Biochemist: The surface this nanobody covers is the C-terminal helix and nearby loops of a bacterial DUF4160 domain-containing protein.

The target is: MSPTVLRLGAYRFFFYSREESKPHVHVEEGNNTAKFWIEPVELAESHGFTTRKLHKIEQLVEDNVDLILKEWRGFHA

The starting binder is: QLQLVESGGGLVQAGGSMRLSCAASRNDGITMMGWHRQAPGKQRELVAKIFYDFIEYADSVKGRFTISRDNTKNTVYLQMNSLKVEDTAVYYCAAYVRTDVEIYWGQGTQVTVSS

Co-folded model of the target and the binder:
Amino acid sequence: MSPTVLRLGAYRFFFYSREESKPHVHVEEGNNTAKFWIEPVELAESHGFTTRKLHKIEQLVEDNVDLILKEWRGFHA
Amino acid sequence: QLQLVESGGGLVQAGGSMRLSCAASRNDGITMMGWHRQAPGKQRELVAKIFYDFIEYADSVKGRFTISRDNTKNTVYLQMNSLKVEDTAVYYCAAYVRTDVEIYWGQGTQVTVSS
């Protein structure tokens, strides 16, 4: 499992090692998972989340994009 | 801003061991420390890094090299065992300071592995 970037409620946002060079973040809640691109913020993949939750997660990513990008740069430095 | 001081390089016979150290001048928001290397005529490549609690190694060094960090001294170490001639390179310490959004590099230390 890979490093946690931030936790917001039940959502854990994290990075995977050896992933593509384009900025992105993964999120999980229980067994549900998703991947979002960051530049720009856009859903890439989803497993288990409802559309309503995906919309909320997208907002969380947008609201925290600067932090996520700074951490992504450190992770891939 | 941030100074990285490397030590421990030199000449070693194949099959031998060597330990590199890198001390950061201060601990202002460092979230990654690690080692890269550059062999003659090749691009600089990652060897090992520590990002918070996450550790990553290049495939070519897994099982032979170990990275560790002493947070109380802002120092990262690279223990290199079972050295091969192919490990010959200049080894660079790197640190990422999140608050600066900047990676800092050491001056490099030569590691030469002779057969």

How do they meet?

Structural biologist: Mainly through the binder's CDR2 and CDR3. These structures are modeled, so every binding effect is a prediction, not a measurement. Numbering is sequential along each chain, and the template means the best design so far.

Biochemist: Are the binder swaps Val101→Gln and Ile103→Trp together beneficial, detrimental, or neutral?

Structural biologist: Strongly detrimental, by prediction. Val101 rests against target Lys70 and Ile103 against target Ala77, but the variant has no reliable pose. Tryptophan may be too bulky there, though neither swap is isolated.

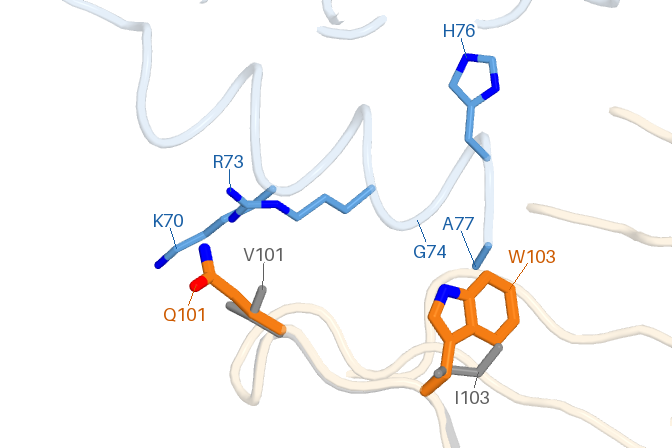
Val101→Gln and Ile103→Trp overlaid on the template's pose near Lys70 and Ala77, with old side chains gray, new ones orange and target residues blue. Each close-up shows one of several predicted models, with close polar atoms joined by dashes; a bond that most other predictions lack is treated as absent in the text.

Biochemist: Would Phe51→Pro with Tyr96→Ser compromise the binder's hold?

Structural biologist: Yes, severely, in the model. Both rings flank target Gly74, and Tyr96 hydrogen-bonds to the target's Lys70 backbone. Removing them plausibly strips the helix of its cover, and no convincing complex emerges.

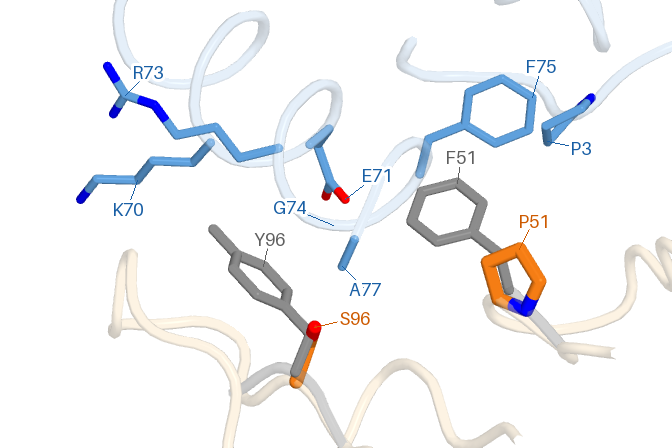
Phe51→Pro and Tyr96→Ser overlaid on the template's pose near target Pro3, Lys70 and Gly74.

Biochemist: Is combining Phe51→Tyr, Tyr96→Leu and Arg98→His an upgrade?

Structural biologist: No, a steep predicted downgrade. Leucine cannot make Tyr96's hydrogen bond, and histidine is a poor substitute in Arg98's salt bridge to target Glu71. With the placement uncertain, I can't assign blame.

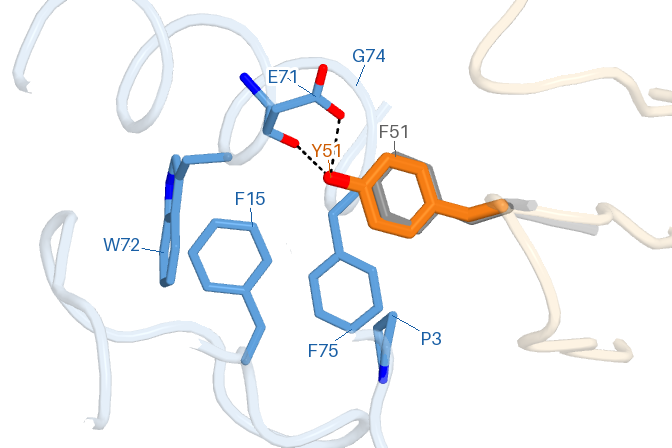
Phe51→Tyr beside target Pro3, Phe15 and Phe75.

Biochemist: Would you keep or drop the variant with Phe51→Trp and Arg98→Val?

Structural biologist: Keep it; predicted binding improves, and it becomes the template. Trp51 retains target Pro3, Gly74 and Phe75 and also reaches Phe15 and Glu71. Val98 still touches target Lys70 but gives up the salt bridge. The larger ring may fill this mostly nonpolar patch better, though valine could contribute.

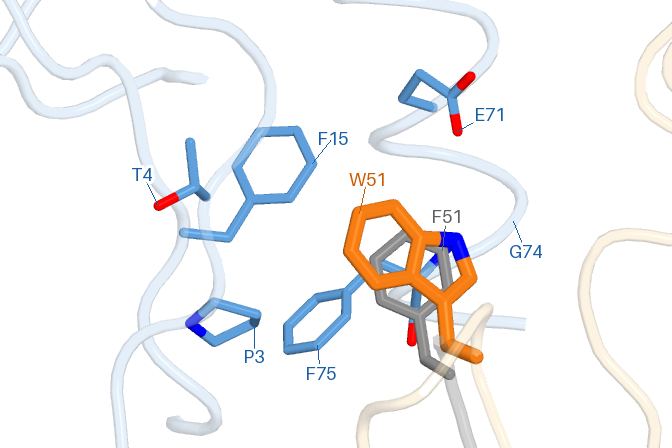
Phe51→Trp among target Pro3, Phe15, Glu71 and Phe75.

Biochemist: How would you label Met32→Ala with Trp51→Phe?

Structural biologist: Highly detrimental to modeled binding, with no dependable pose. Met32 touches target Ala77, so shortening it while shrinking the ring at 51 probably removes packing in both places.

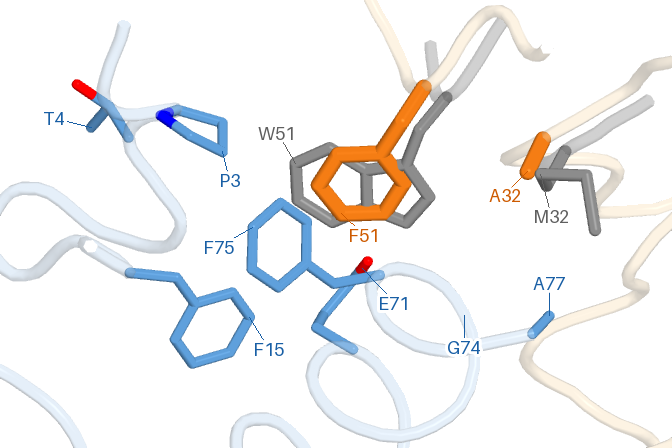
Trp51→Phe and Met32→Ala near target Pro3, Phe75 and Ala77.

Biochemist: Would Phe54→Asp, Tyr96→Phe and Ile103→Thr loosen the hold?

Structural biologist: Yes, a large loss is expected, and the binder's position becomes unclear. In the template, Phe54 lies against target Met1, Pro3 and Phe75. A carboxylate seems ill suited to that greasy surface, but losing Tyr96's hydroxyl or Ile103's bulk could also matter.

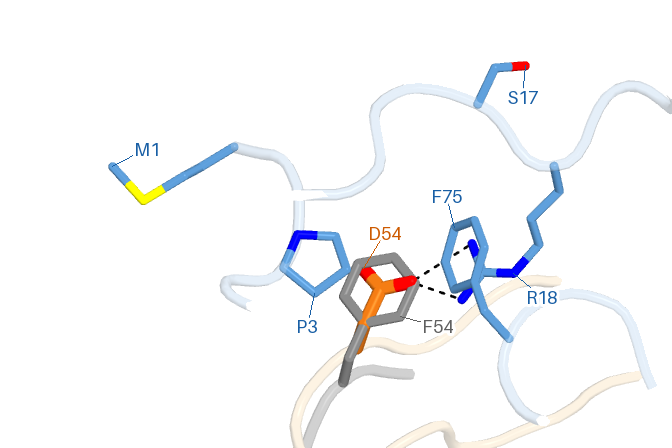
Phe54→Asp beside target Met1, Pro3 and Phe75.

Biochemist: Does Phe54→Gly with Tyr96→Gly improve on the template?

Structural biologist: No, it's a major computed downgrade, without a credible pose. Glycine offers no side chain to replace Phe54 on target Pro3 or Tyr96 on target Arg73, and may make the binder floppier.

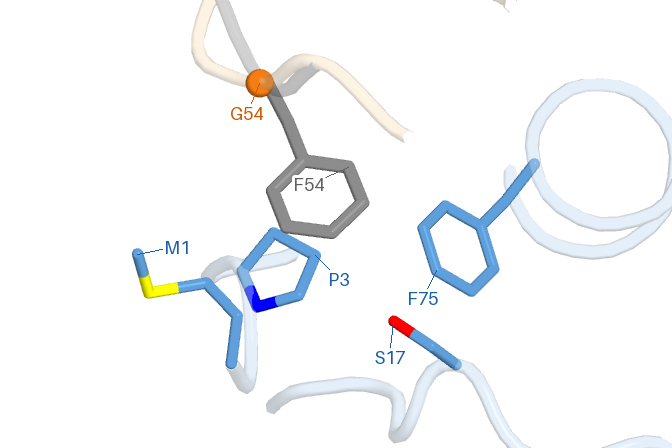
Phe54→Gly overlaid on the template's pose near target Met1, Pro3 and Phe75.

Biochemist: Keep or drop Trp51→Leu with Tyr96→Glu?

Structural biologist: Drop it; predicted binding suffers badly. The arrangement is unresolved, but leucine probably cannot span Trp51's patch, and glutamate puts charge where a ring covers target Gly74.

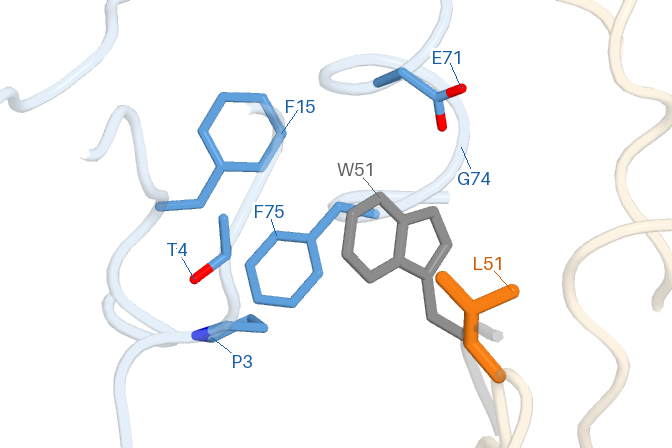
Trp51→Leu overlaid on the template's pose near target Phe15, Gly74 and Phe75.

Biochemist: Which label fits Trp51→Phe with Glu56→Phe?

Structural biologist: Detrimental, in the prediction. Phe51 touches the same target residues as Trp51. Glu56 grazes target Ser17, whereas Phe56 finds no steady partner, and binder Lys49 gains a hydrogen bond to the target's Ala77 backbone. Those contacts don't readily explain the decline.

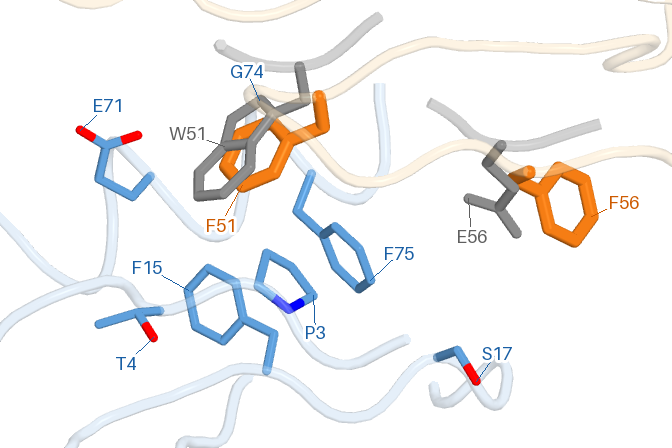
Trp51→Phe and Glu56→Phe near target Phe15, Ser17 and Phe75.

Biochemist: Would Met32→Tyr with Val101→Asp weaken the grip?

Structural biologist: Yes, greatly, according to the model, which cannot place the binder reliably. Tyrosine may crowd target Ala77, where Met32 fits. Aspartate might look attractive beside target Lys70, but it sacrifices valine's nonpolar contact with that residue.

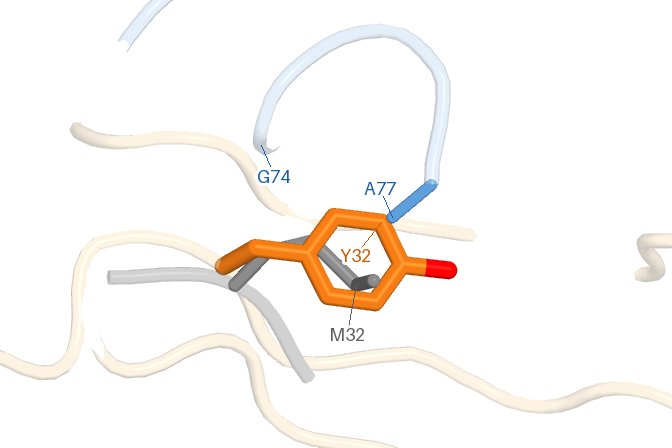
Met32→Tyr beside target Gly74 and Ala77.

Biochemist: Are Phe54→Met, Val98→Trp and Val101→Asp an upgrade?

Structural biologist: No, a sharp predicted downgrade, with no settled pose. Both valines by target Lys70 change, one gaining bulk and the other charge, while target Pro3 loses the ring of Phe54. Any of these could be responsible.

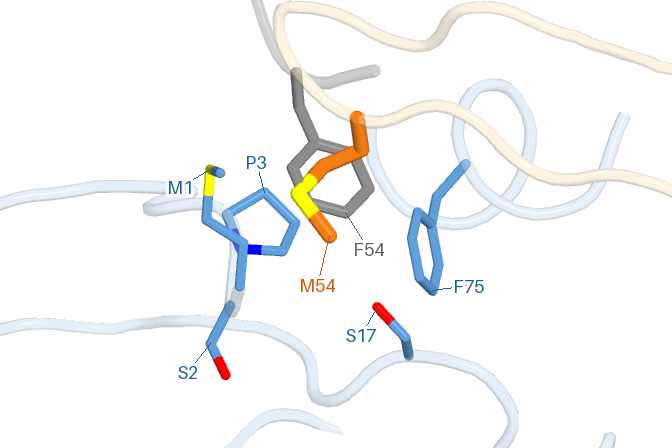
Phe54→Met near target Met1, Pro3 and Phe75.

Biochemist: Would you keep Tyr52→Arg with Ile103→Arg?

Structural biologist: Drop it; computed binding falls a long way. Tyr52 both leans on and hydrogen-bonds to target Glu71, while Ile103 meets target Ala77. Arginine could in principle pair with glutamate, but no trustworthy complex appears, so shape may matter more than charge here.

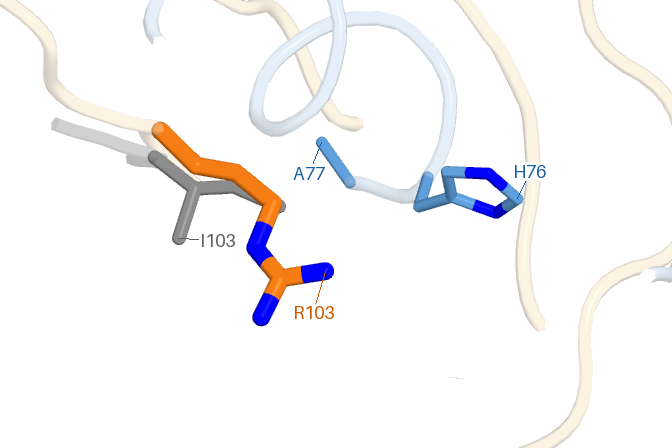
Ile103→Arg beside target His76 and Ala77.

Biochemist: Is Lys49→Val with Phe54→Ile beneficial, detrimental, or neutral?

Structural biologist: Very detrimental, as modeled, leaving the docking uncertain. Lys49 donates a hydrogen bond to the target's Phe75 backbone, which valine's side chain cannot do. Branched isoleucine may also fit poorly where flat Phe54 lies.

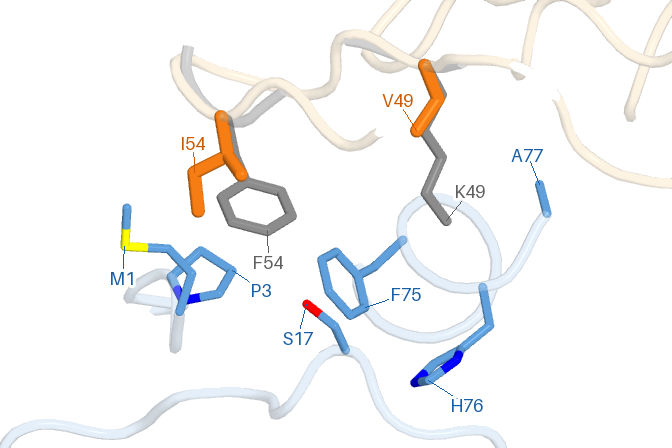
Phe54→Ile and Lys49→Val overlaid on the template's pose near target Pro3 and Phe75.

Biochemist: Would Lys49→Glu with Phe54→Tyr compromise the hold?

Structural biologist: Yes, the predicted hold is far weaker, with no clear pose. Glutamate would face a target backbone carbonyl with no hydrogen to donate. Tyrosine preserves the ring at 54, but its hydroxyl could carry its own cost.

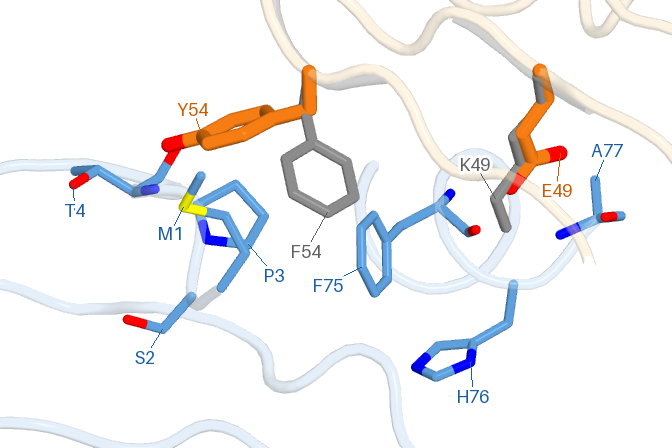
Phe54→Tyr and Lys49→Glu overlaid on the template's pose near target Pro3, Phe75 and Ala77.

Biochemist: Is the variant with Trp51→His, Tyr96→Glu and Ile103→Leu a step up?

Structural biologist: No, a big step down in predicted binding. The geometry is doubtful, but I suspect the smaller, more polar residues at 51 and 96 cover target Gly74 poorly. Leucine's effect can't be separated out.

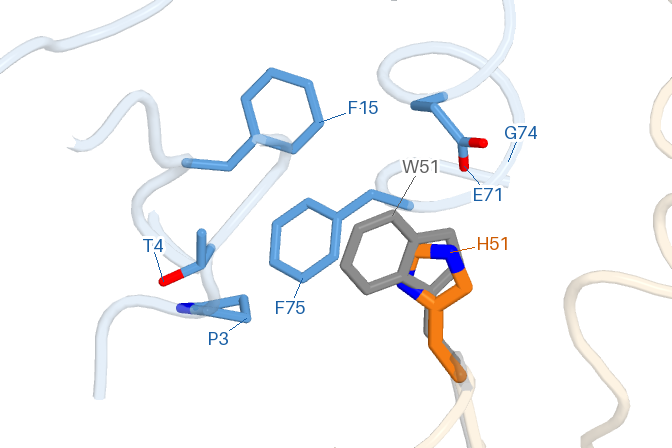
Trp51→His overlaid on the template's pose near target Pro3, Gly74 and Phe75.

Biochemist: Keep or drop Glu56→Gln with Ile103→Leu?

Structural biologist: Keep it as the new template; modeled binding improves. Where Glu56 only brushes target Ser17, Gln56 settles against Ser17 and Phe75, perhaps because a neutral amide is easier to bury. Leu103 maintains contact with target Ala77, whose backbone gains a hydrogen bond from binder Lys49. Either swap could be helping.

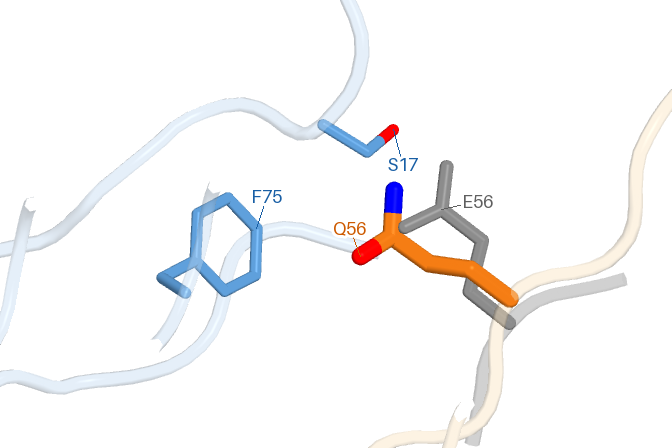
Glu56→Gln beside target Ser17 and Phe75.

Biochemist: What's your label for Tyr96→Phe, Val98→Tyr and Val101→Gln?

Structural biologist: Beneficial, by prediction, so all three enter the template. Phe96 loses the hydrogen bond to the target's Lys70 backbone but covers target Arg73, Gly74 and Ala77. Gln101 now bonds to that backbone, where Val101 had only a glancing contact with Lys70. Tyr98 extends from target Lys70 to Glu71. The hydrogen bond seems to pass between binder positions, so these swaps may depend on one another.

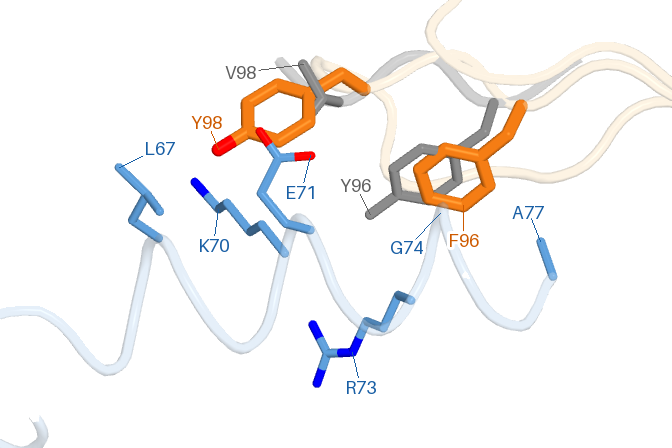
Tyr96→Phe and Val98→Tyr along target Lys70, Glu71, Arg73 and Gly74.

Biochemist: Would Tyr52→Asp with Leu103→Lys loosen the hold?

Structural biologist: Yes, a drastic weakening is predicted, with no reliable placement. Aspartate probably repels target Glu71, Tyr52's hydrogen-bond partner, while lysine brings charge to leucine's nonpolar contact with target Ala77.

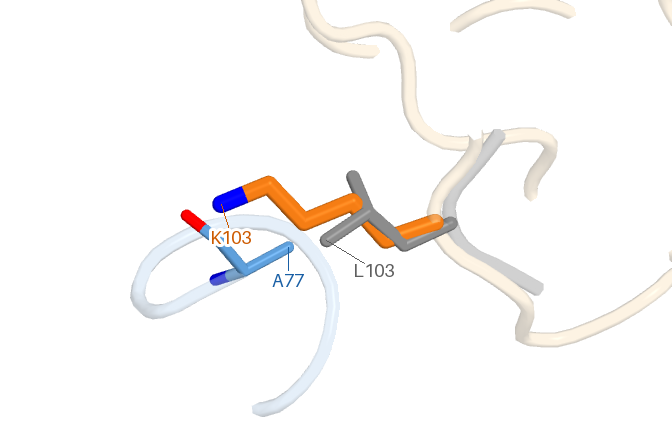
Leu103→Lys beside target Ala77.

Biochemist: Which design comes out best overall?

Structural biologist: The one carrying Phe51→Trp, Glu56→Gln, Tyr96→Phe, Arg98→Tyr, Val101→Gln and Ile103→Leu. It has a confidently modeled interface and is predicted to bind far better than the start.

Its sequence is: QLQLVESGGGLVQAGGSMRLSCAASRNDGITMMGWHRQAPGKQRELVAKIWYDFIQYADSVKGRFTISRDNTKNTVYLQMNSLKVEDTAVYYCAAFVYTDQELYWGQGTQVTVSS

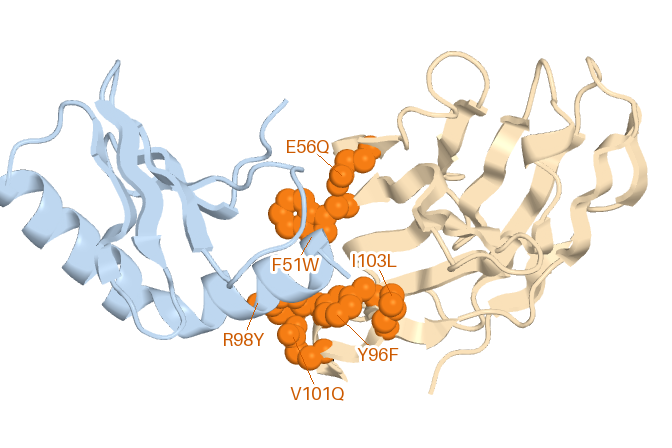
The final complex, with the target pale blue, the binder pale orange and side chains that differ from the start as orange spheres.

Biochemist: So what does this target want from a binder?

Structural biologist: The predictions favor broad aromatic cover. In CDR2, that means Trp51 and Phe54 over the target's Pro3 and Phe75 patch, and Tyr52 bonding to target Glu71. In CDR3, it means Phe96 and Tyr98 along the helix. They also favor hydrogen-bond donors aimed at the target's backbone: Lys49 for Phe75 and Ala77, and Gln101 for Lys70. Neutral Gln56 suits target Ser17, and nonpolar Met32 and Leu103 suit target Ala77. The starting salt bridge from Arg98 appears dispensable.

They disfavor stripping out the rings, replacing Lys49, or adding charge at nonpolar contacts. Those lessons come from combined swaps, though: Phe96, Gln101 and Leu103 each appear in a losing variant as well as the best design, so judge each side chain alongside the swaps that accompany it.